# Minibinder substitutions against a Brevundimonas tautomerase cis-CaaD-like domain-containing protein

Target sequence: MHSITLYLPGEVIEPRVPAGILATYVGALKERATIEFSAHSHAGVSGVIVVMIKPGQESRSWLVTGTPVQTEIRDSIEQAFEAVVAPNVSGGPVVFGLVFSAWGGGEPPPGMPMPIPESWNVLSGPEGRLMDDAFFNEVGMLPG

Starting minibinder, 67 residues: SYTPAELAAHLERAFEVEREVRRAVNPGGDYAVSIELDDDGTVYVAILDKRTGRPVRSFTVHIPLPQ

Predicted starting complex, target first:
């Protein structure tokens, strides 16, 4: 894990979860990622694991990579992230991405835009769509 | 890599950077702002087209770790 990208403004995230609580959760995710990547053999990749936390300690994760990863490996990593107990959040979702490289993959370019999981595209029209609370609430209803 | 306390401090400072960037760029919300915080305290800031998520401008700020 190299960095964290915020998918919602910090002024939106800050009142929903204390920074210390969020940081503890991110630390647990980084440790779980180390375990899961070590459990598989794959060609080098880099990308972002997008995480959404909803009120009720629900979480969803999406592995977004520059080159495709086998479905079985992607599902295993996403399920492992979702098994990490999420903190309580209030007032709405908290969404962020963890930038990573695995299996000898190159370092991701700094300052990358927020990568969009492919499954989210059904919610956007041809002109795109603002990623706000309404958008992420609809993301949370997408099939898993 | 950060301890949880170091990461929390970096998140708080990254939130402050984002507020300053929003104030400077356009408080009317014509653009989105993305913050990427590296392990070494470097913050990458991207000003994004809010429809597409594509960067229209980016720059780097270095935020020292607290002692």
């Amino acid at each position: 894990m190299h960095s964290i990208t915020l998918y919602l403004p910090g002024e939106v995230i800050e009142p929903r979860v204390p920074a210390g609580i969020l940081a503890t959760y991110v630390g647990a995710l980084k440790e779980r990622a180390t375990i899961e990547f070590s459990a598989h053999s794959h060609a080098g990749v880099s990308g972002v694991i997008v995480v959404m936390i909803k009120p009720g300690q629900e979480s969803r994760s999406w592995l977004v990579t520059g080159t495709p990863v086998q479905t079985e490996i992607r599902d295993s990593i996403e399920q492992a992230f979702e098994a990490v107990v999420a903190p309580n959040v209030s007032g709405g979702p908290v969404v962020f991405g963890l930038v990573f490289s695995a299996w000898g993959g190159g370092e991701p370019p700094p300052g990358m835009p927020m990568p969009i999981p492919e499954s989210w595209n059904v919610l956007s029209g041809p002109e795109g769509r603002l990623m706000d609370d309404a958008f992420f609430n609809e993301v949370g209803m997408l099939p898993g | 890599s950060y301890t949880p306390a170091e990461l929390a401090a970096h998140l708080e400072r990254a939130f402050e950077v984002e507020r300053e960037v929003r104030r400077a760029v356009n408080p009317g919300g014509d653009y989105a702002v993305s913050i990427e915080l590296d392990d070494d305290g470097t913050v990458y800031v991207a000003i994004l087209d809010k429809r597409t998520g594509r960067p229209v401008r980016s720059f780097t700020v270095h935020i020292p770790l607290p002692q």

The site spans the target's N-terminal strand, nearby helices and several loops. The binder's first helix sets Leu7, Leu11 and Phe15 against a largely nonpolar surface that includes target Ile4, Leu6, Leu22 and Val26, while its sheet and an adjoining loop reach target Ser3, Pro110, Met114 and Leu130. All structures here are computer models, and effects on binding are predicted from them rather than measured.

## Trial 1

The starting sequence is the first working design. Binder Phe15, which rests against target Leu6, Gly10 and Glu14, is changed to Leu. The predicted effect is negative. The variant cannot be placed reliably on the target, so its contacts are unknown, but leucine may cover this surface less well than a flat aromatic ring.

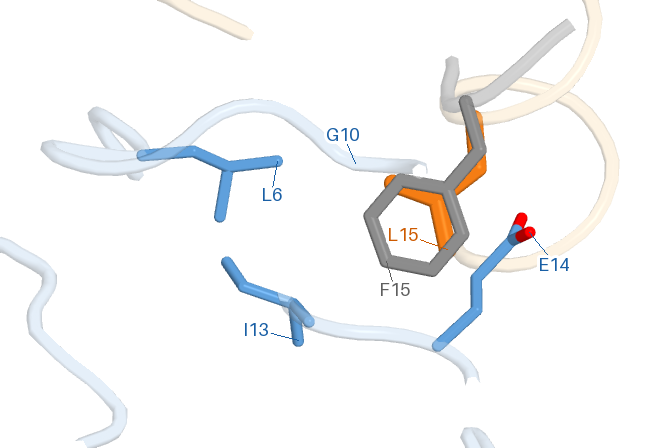
Phe15 to Leu, with the old side chain in gray, the new one in orange and target Leu6, Gly10, Ile13 and Glu14 in blue. The close-ups each come from a single predicted structure, whose polar contacts are dashed; only those that persist from model to model count as bonds in the text.

## Trial 2

Asp39 to Thr alters a binder loop residue that only grazes target His2. The substitution is predicted to be neutral and is not kept. Threonine makes no lasting target contact, suggesting that neither side chain contributes much here.

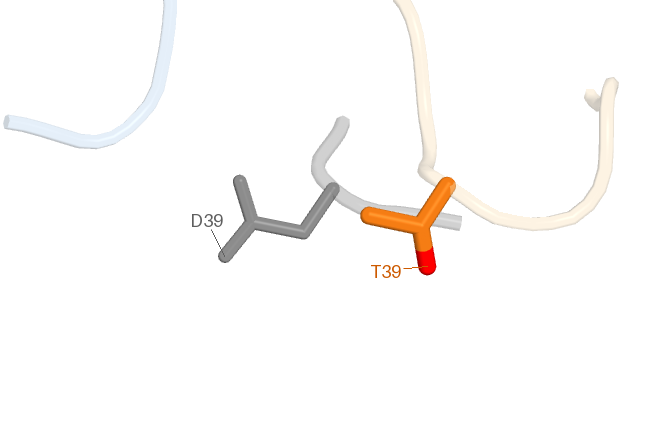
Asp39 to Thr, with the old binder superimposed on the new pose and no target residue near enough to draw.

## Trial 3

Phe15 to Tyr is paired with Asp30 to Arg. The phenylalanine touches target Leu6, Gly10 and Glu14, while the aspartate lies in a loop off the interface. The pair is predicted to be beneficial, and both enter the working design.

Tyr15 keeps the contacts with target Gly10 and Glu14, and Arg30 stays unengaged. Elsewhere, binder Glu36 meets target Thr5, binder Arg51 forms a salt bridge with target Glu127, and binder Thr52 gains a backbone hydrogen bond with target Arg129, although binder Leu11 leaves target Ala23. These additions may explain the gain, but neither substitution can be credited alone.

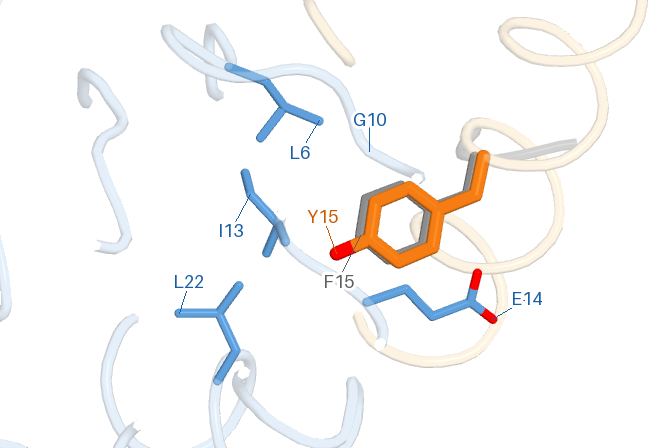
Phe15 to Tyr beside target Leu6, Gly10, Ile13, Glu14 and Leu22.

## Trial 4

Leu11 to Trp and Gly53 to His replace lightly engaged residues: the leucine brushes target Leu6, Ala19 and Leu22, and the loop glycine skims target Arg129 and Leu130. Together they are predicted to be deleterious and are dropped.

Trp11 nevertheless spreads over target Ile4, Leu6, Leu22, Ala23 and Val26, and His53 reaches target Met131. Among other shifts, binder Ala8, Arg22 and Glu36 lose target Ala19, Glu11 and Thr5, respectively. Added bulk may make local contacts at the expense of the wider fit.

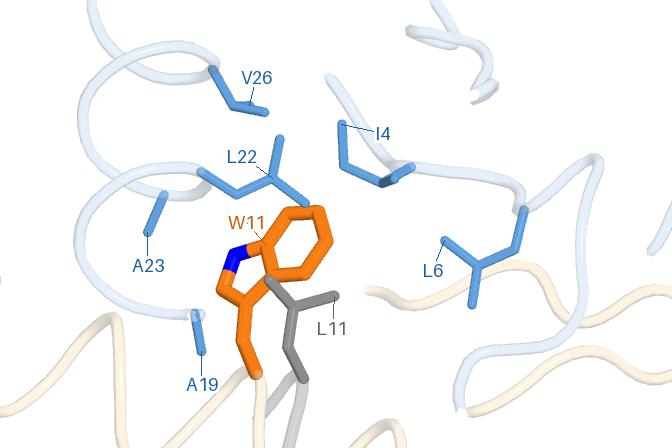
Leu11 to Trp among target Ile4, Leu6, Ala19, Leu22, Ala23 and Val26.

## Trial 5

Glu18 to Arg comes with Ala46 to Leu. From the binder helix, Glu18 lies against target Pro9 and Gly10 and hydrogen-bonds to the backbone of target Gly10 and Glu11. Ala46, on the binder's second strand, touches target Met112.

The predicted effect is strongly negative, and neither is kept. No dependable bound structure emerges. Arginine cannot accept hydrogen bonds from backbone amides as a carboxylate does, which is a plausible cause, though crowding by leucine could contribute.

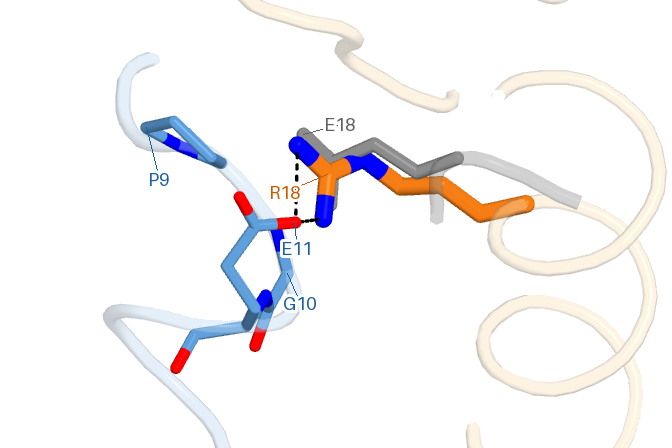
Glu18 to Arg near target Pro9, Gly10 and Glu11.

## Trial 6

This trial combines Leu11 to Ile with Leu37 to Lys. Binder Leu11 lightly touches target Leu6, Ala19 and Leu22. Leu37, on the binder's first strand, pairs its backbone with target Ile4 and leans on target Leu6.

The combination is predicted to be severely damaging and is discarded. Its placement is uncertain. A charge beside nonpolar residues could be costly, as could a beta-branched isoleucine within a helix.

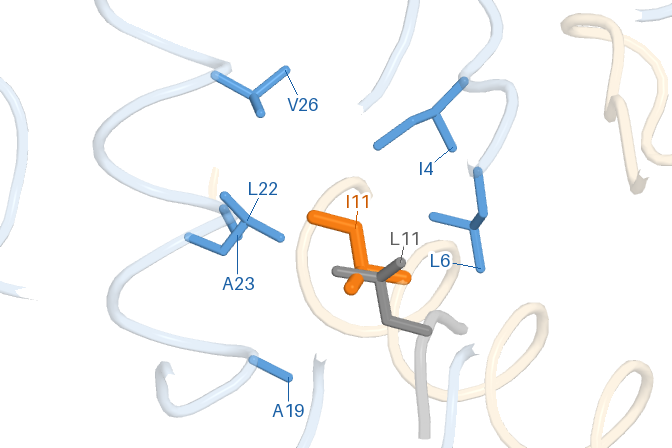
Leu11 to Ile with target Ile4, Leu6, Ala19, Leu22, Ala23 and Val26.

## Trial 7

Thr52 to Pro changes a binder loop residue that touches target Glu127 and shares a backbone hydrogen bond with target Arg129. It is predicted to be deleterious, so threonine stays. Proline instead meets target Met131 and Phe135, and binder Glu36 loses target Thr5. With its constrained ring and no amide hydrogen, proline probably disfavors the loop shape that allows the backbone bond.

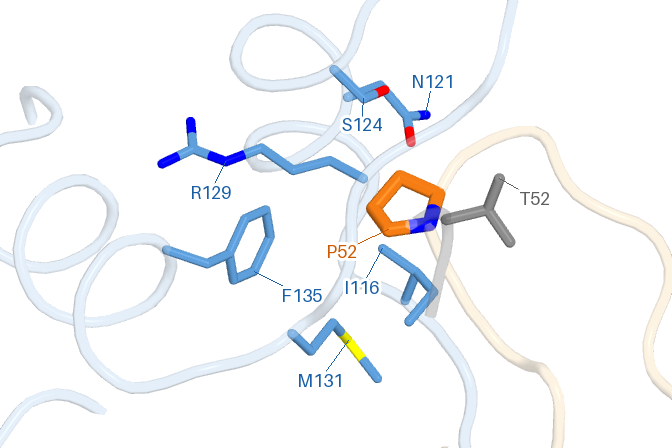
Thr52 to Pro, with the old binder superimposed on the new pose, near target residues including Arg129, Met131 and Phe135.

## Trial 8

Leu37 to Ala and Asp38 to Glu alter neighbors on the binder's first strand. The leucine bonds to the backbone of target Ile4 and contacts target Leu6, while the aspartate rests on target Ser3. A strongly negative predicted effect rules the pair out. Modelling yields no trustworthy arrangement, but alanine's smaller surface and lower strand preference may undermine the strand pairing. The share due to Glu38 is unknown.

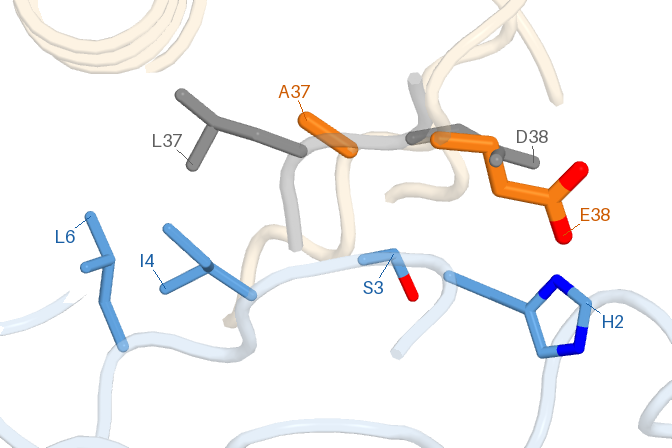
Leu37 to Ala and Asp38 to Glu alongside target His2, Ser3, Ile4 and Leu6.

## Trial 9

Glu18 to Tyr is tested with Leu48 to Met. The glutamate hydrogen-bonds to the backbone of target Gly10 and Glu11, whereas the leucine just reaches target Met114. This variant is predicted to be highly deleterious and is set aside. It cannot be positioned with confidence. As with arginine, a bulky residue lacking the carboxylate may suit this backbone poorly, although methionine's effect is not separated.

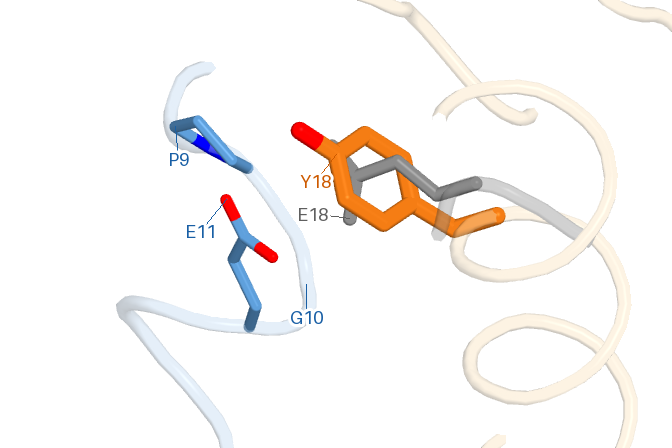
Glu18 to Tyr beside target Pro9, Gly10 and Glu11.

## Trial 10

Glu18 to Pro changes only the binder residue that engages target Pro9, Gly10 and Glu11. The predicted effect is strongly negative, and Glu18 remains. No reliable complex is obtained. Proline removes the carboxylate and also tends to break helices, so either the lost hydrogen bonds or a distorted fold could be responsible.

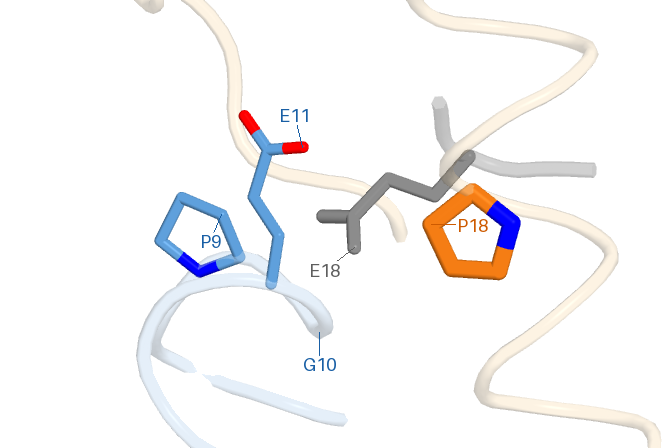
Glu18 to Pro with target Pro9, Gly10 and Glu11.

## Trial 11

Asp40 to Glu, in a binder loop, accompanies Ile63 to Val, on its third strand. Neither original residue touches the target consistently. The pair is predicted to be advantageous and joins the working design. The new residues also stay off the interface, and binder Arg51 loses its salt bridge with target Glu127. The contacts do not explain the improvement.

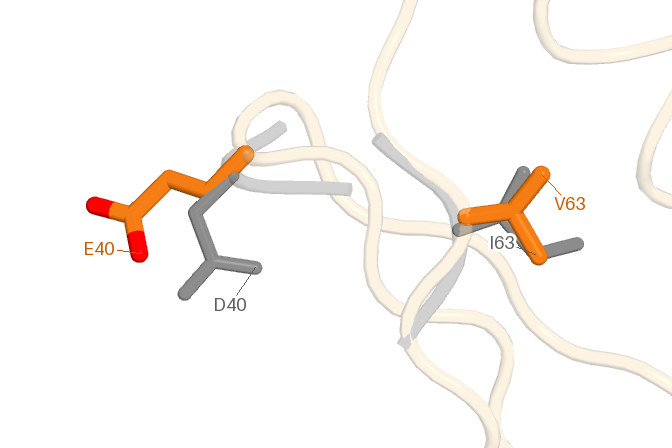
Asp40 to Glu and Ile63 to Val, with no target residue near enough to draw.

## Trial 12

Tyr44 to Ser is combined with Gly53 to Val. The tyrosine, on the binder's second strand, covers target Pro110 and Gly111, and the glycine grazes target Arg129 and Leu130. The predicted effect is negative, leaving the working design unchanged.

Ser44 only brushes target Met112, while Val53 contacts target Met131. Binder Thr52 and Arg54 lose their hydrogen bonds to target Arg129 and Pro126, respectively. Valine may distort the loop, though losing the aromatic ring could also matter.

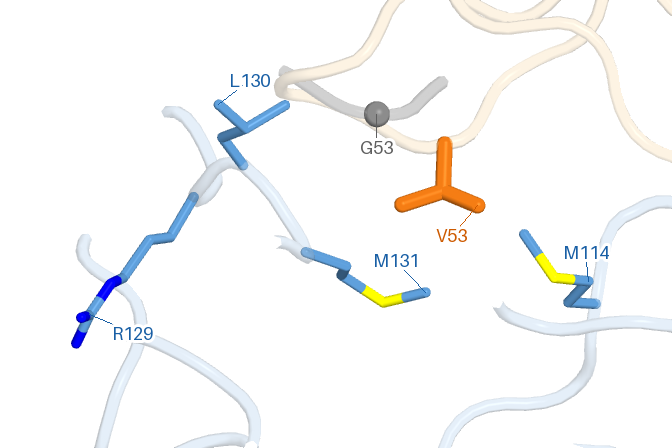
Gly53 to Val near target Met114, Arg129, Leu130 and Met131.

## Trial 13

The substitutions are Glu12 to Tyr and Thr52 to Tyr. The helical glutamate touches target Ala19, and the threonine contacts target Glu127 and the backbone of target Arg129. They are predicted to be very damaging and are not adopted.

Tyr12 meets target Glu14 and Ala19, but Tyr52 has no stable partner. Binder Glu18 loses its packing against target Gly10 and its bond to target Glu11, which binder Arg22 also leaves. Disruption at both helix and loop may account for the size of the effect.

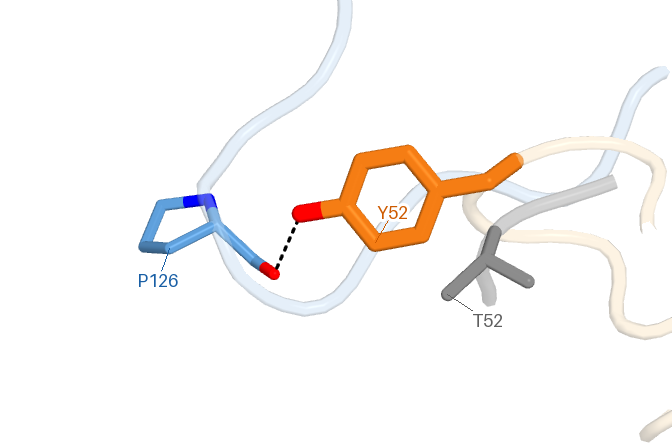
Thr52 to Tyr near target Pro126, with the old binder superimposed on the new pose.

## Trial 14

Arg19 to Tyr replaces a binder helix residue that forms a salt bridge with target Glu14. The substitution is predicted to be deleterious, and arginine is retained. Tyrosine finds no lasting contact, binder Glu18 loses part of its hold on target Gly10 and Glu11, and binder Leu37 no longer packs against target Ile4. The charge pair probably helps position the helix.

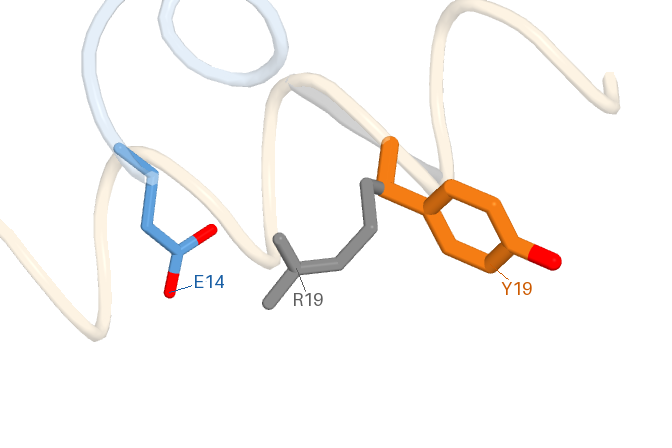
Arg19 to Tyr beside target Glu14.

## Trial 15

Ser34 to Phe alters a residue on the binder's first strand that touches target Met114. The predicted effect is positive, and Phe34 is carried forward. The ring keeps that contact and adds target Tyr7, Leu8, Pro9 and Leu130, while binder Glu36 gains target Met112. Phenylalanine appears to fill a nonpolar space that serine is too small to occupy, bridging separate stretches of the target chain.

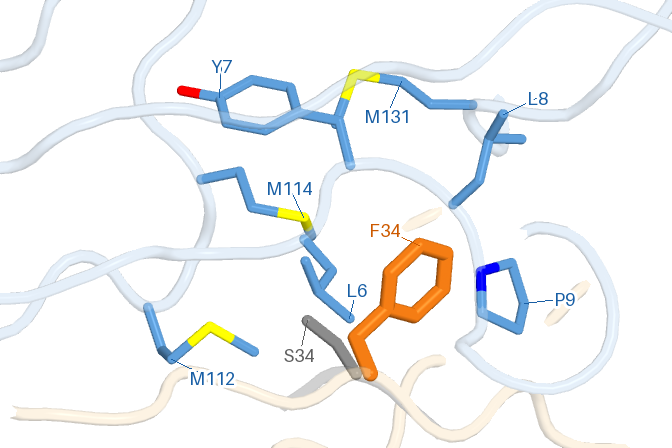
Ser34 to Phe among target residues including Tyr7, Leu8, Pro9 and Met114.

## Trial 16

Leu37 to Arg is paired with Arg54 to Thr. The leucine pairs with the backbone of target Ile4, and the loop arginine hydrogen-bonds to the backbone of target Pro126 and Glu127. Predicted to be strongly deleterious, the pair is rejected. The bound arrangement is unresolved. Arg37 may suit the nonpolar strand edge poorly, and Thr54 may be too short to reach the target loop.

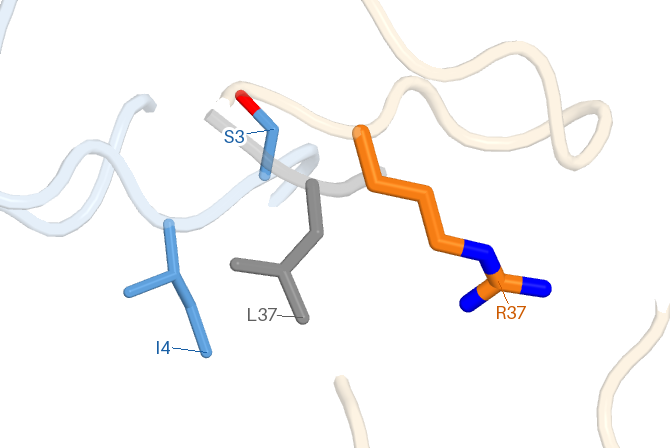
Leu37 to Arg near target Ser3 and Ile4, with the variant superimposed on the earlier design's pose.

## Trial 17

Ala32 to Val enlarges a residue on the binder's first strand that rests on target Leu130. It is predicted to be neutral, so alanine stays. Valine contacts target Pro9 instead, and binder Lys50 also loses target Leu130. The gain and losses may roughly cancel.

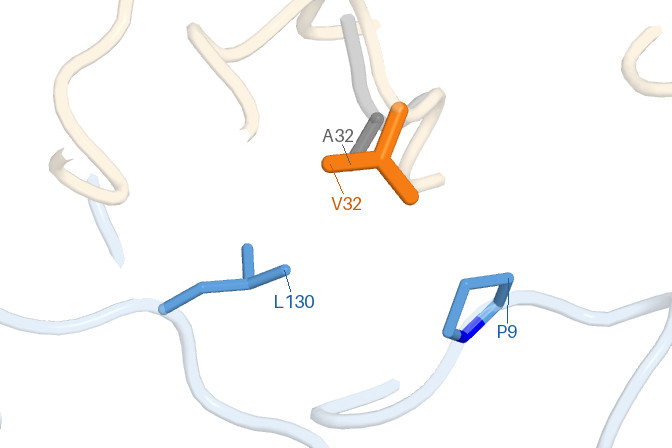
Ala32 to Val with target Pro9 and Leu130.

## Trial 18

Val33 to Ala and Gly53 to Asp affect binder residues with only glancing contacts, to target Pro9 and to target Arg129 and Leu130, respectively. The predicted effect is strongly negative, and both are discarded.

Those light contacts persist, but binder Phe34 loses target Leu130, binder Glu36 loses target Met112, and binder Arg54 loses its bond to target Glu127. The cause may be indirect: valine could support the binder's fold, and glycine could permit a loop shape that other residues resist.

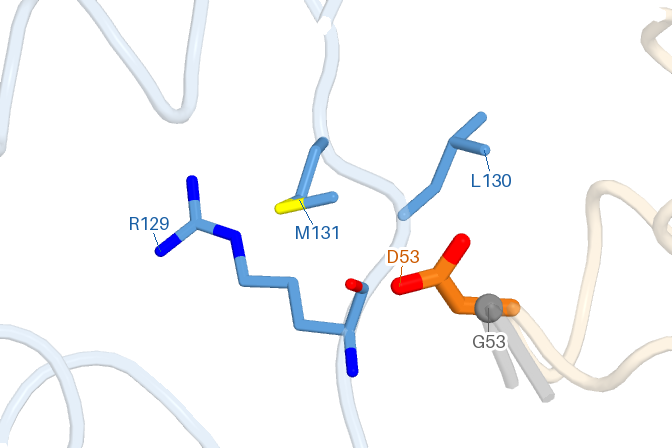
Gly53 to Asp beside target Arg129, Leu130 and Met131.

## Trial 19

Ala32 to Val is now combined with Tyr44 to His. The alanine touches target Leu130, and the tyrosine at this stage only skims target Met112. The pair is predicted to be tolerated, with no clear gain, and is not kept. Val32 again shifts to target Pro9, binder Lys50 loses target Leu130, and His44 retains the faint contact. Tyrosine itself seems dispensable here.

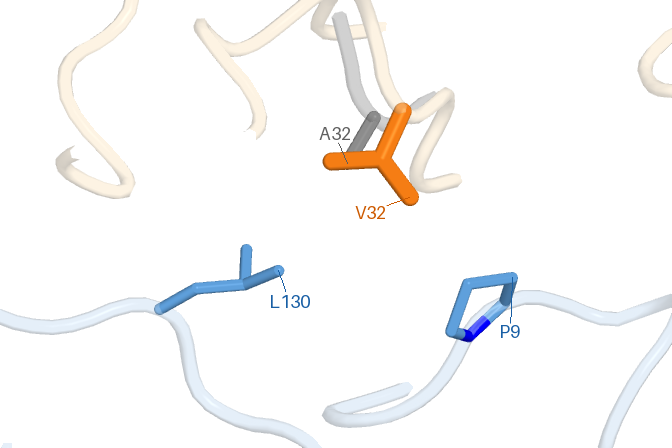
Ala32 to Val near target Pro9 and Leu130.

## The resulting design and what the target favors

The best design overall carries Phe15 to Tyr, Asp30 to Arg, Ser34 to Phe, Asp40 to Glu and Ile63 to Val. Their combined predicted effect is strongly positive, and the interface is modelled with confidence.

Final sequence: SYTPAELAAHLERAYEVEREVRRAVNPGGRYAVFIELDDEGTVYVAILDKRTGRPVRSFTVHVPLPQ

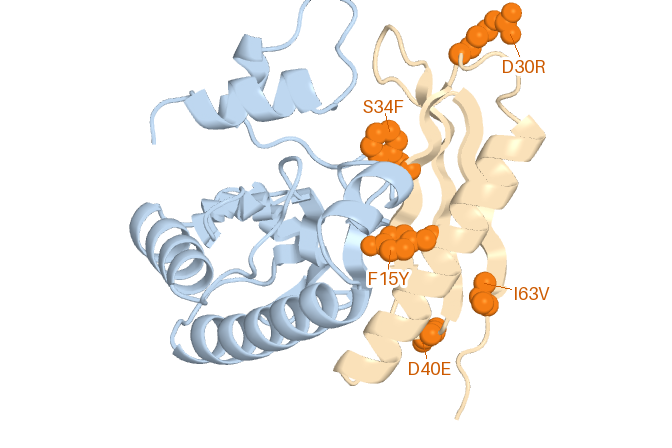
The whole final complex, with the target in pale blue, the binder in pale orange and side chains that differ from the start as orange spheres.

Along the binder helix, the predictions favor an aromatic ring at position 15, a carboxylate at 18 for the backbone of target Gly10 and Glu11, and arginine at 19 opposite target Glu14. Binder Leu7 and Leu11 cover the nonpolar patch, and binder Arg22 pairs with target Glu11.

On the binder's first strand, they favor a large nonpolar side chain at 34, where phenylalanine is the only gain traced to a single substitution. The backbones of binder residues 35, 37 and 39 pair with target Leu6, Ile4 and His2. In the binder loop, Thr52 and Arg54 supply hydrogen bonds to the target backbone. Keeping binder Leu11, Leu37 and Gly53 also appears preferable, though their replacements are tested only in pairs.

The predictions weigh against proline at binder positions 18 and 52 and, less certainly, against charged or small residues at 37 and any side chain at 53. Extra bulk looks useful where it fills open space while preserving the surrounding hydrogen bonds and packing.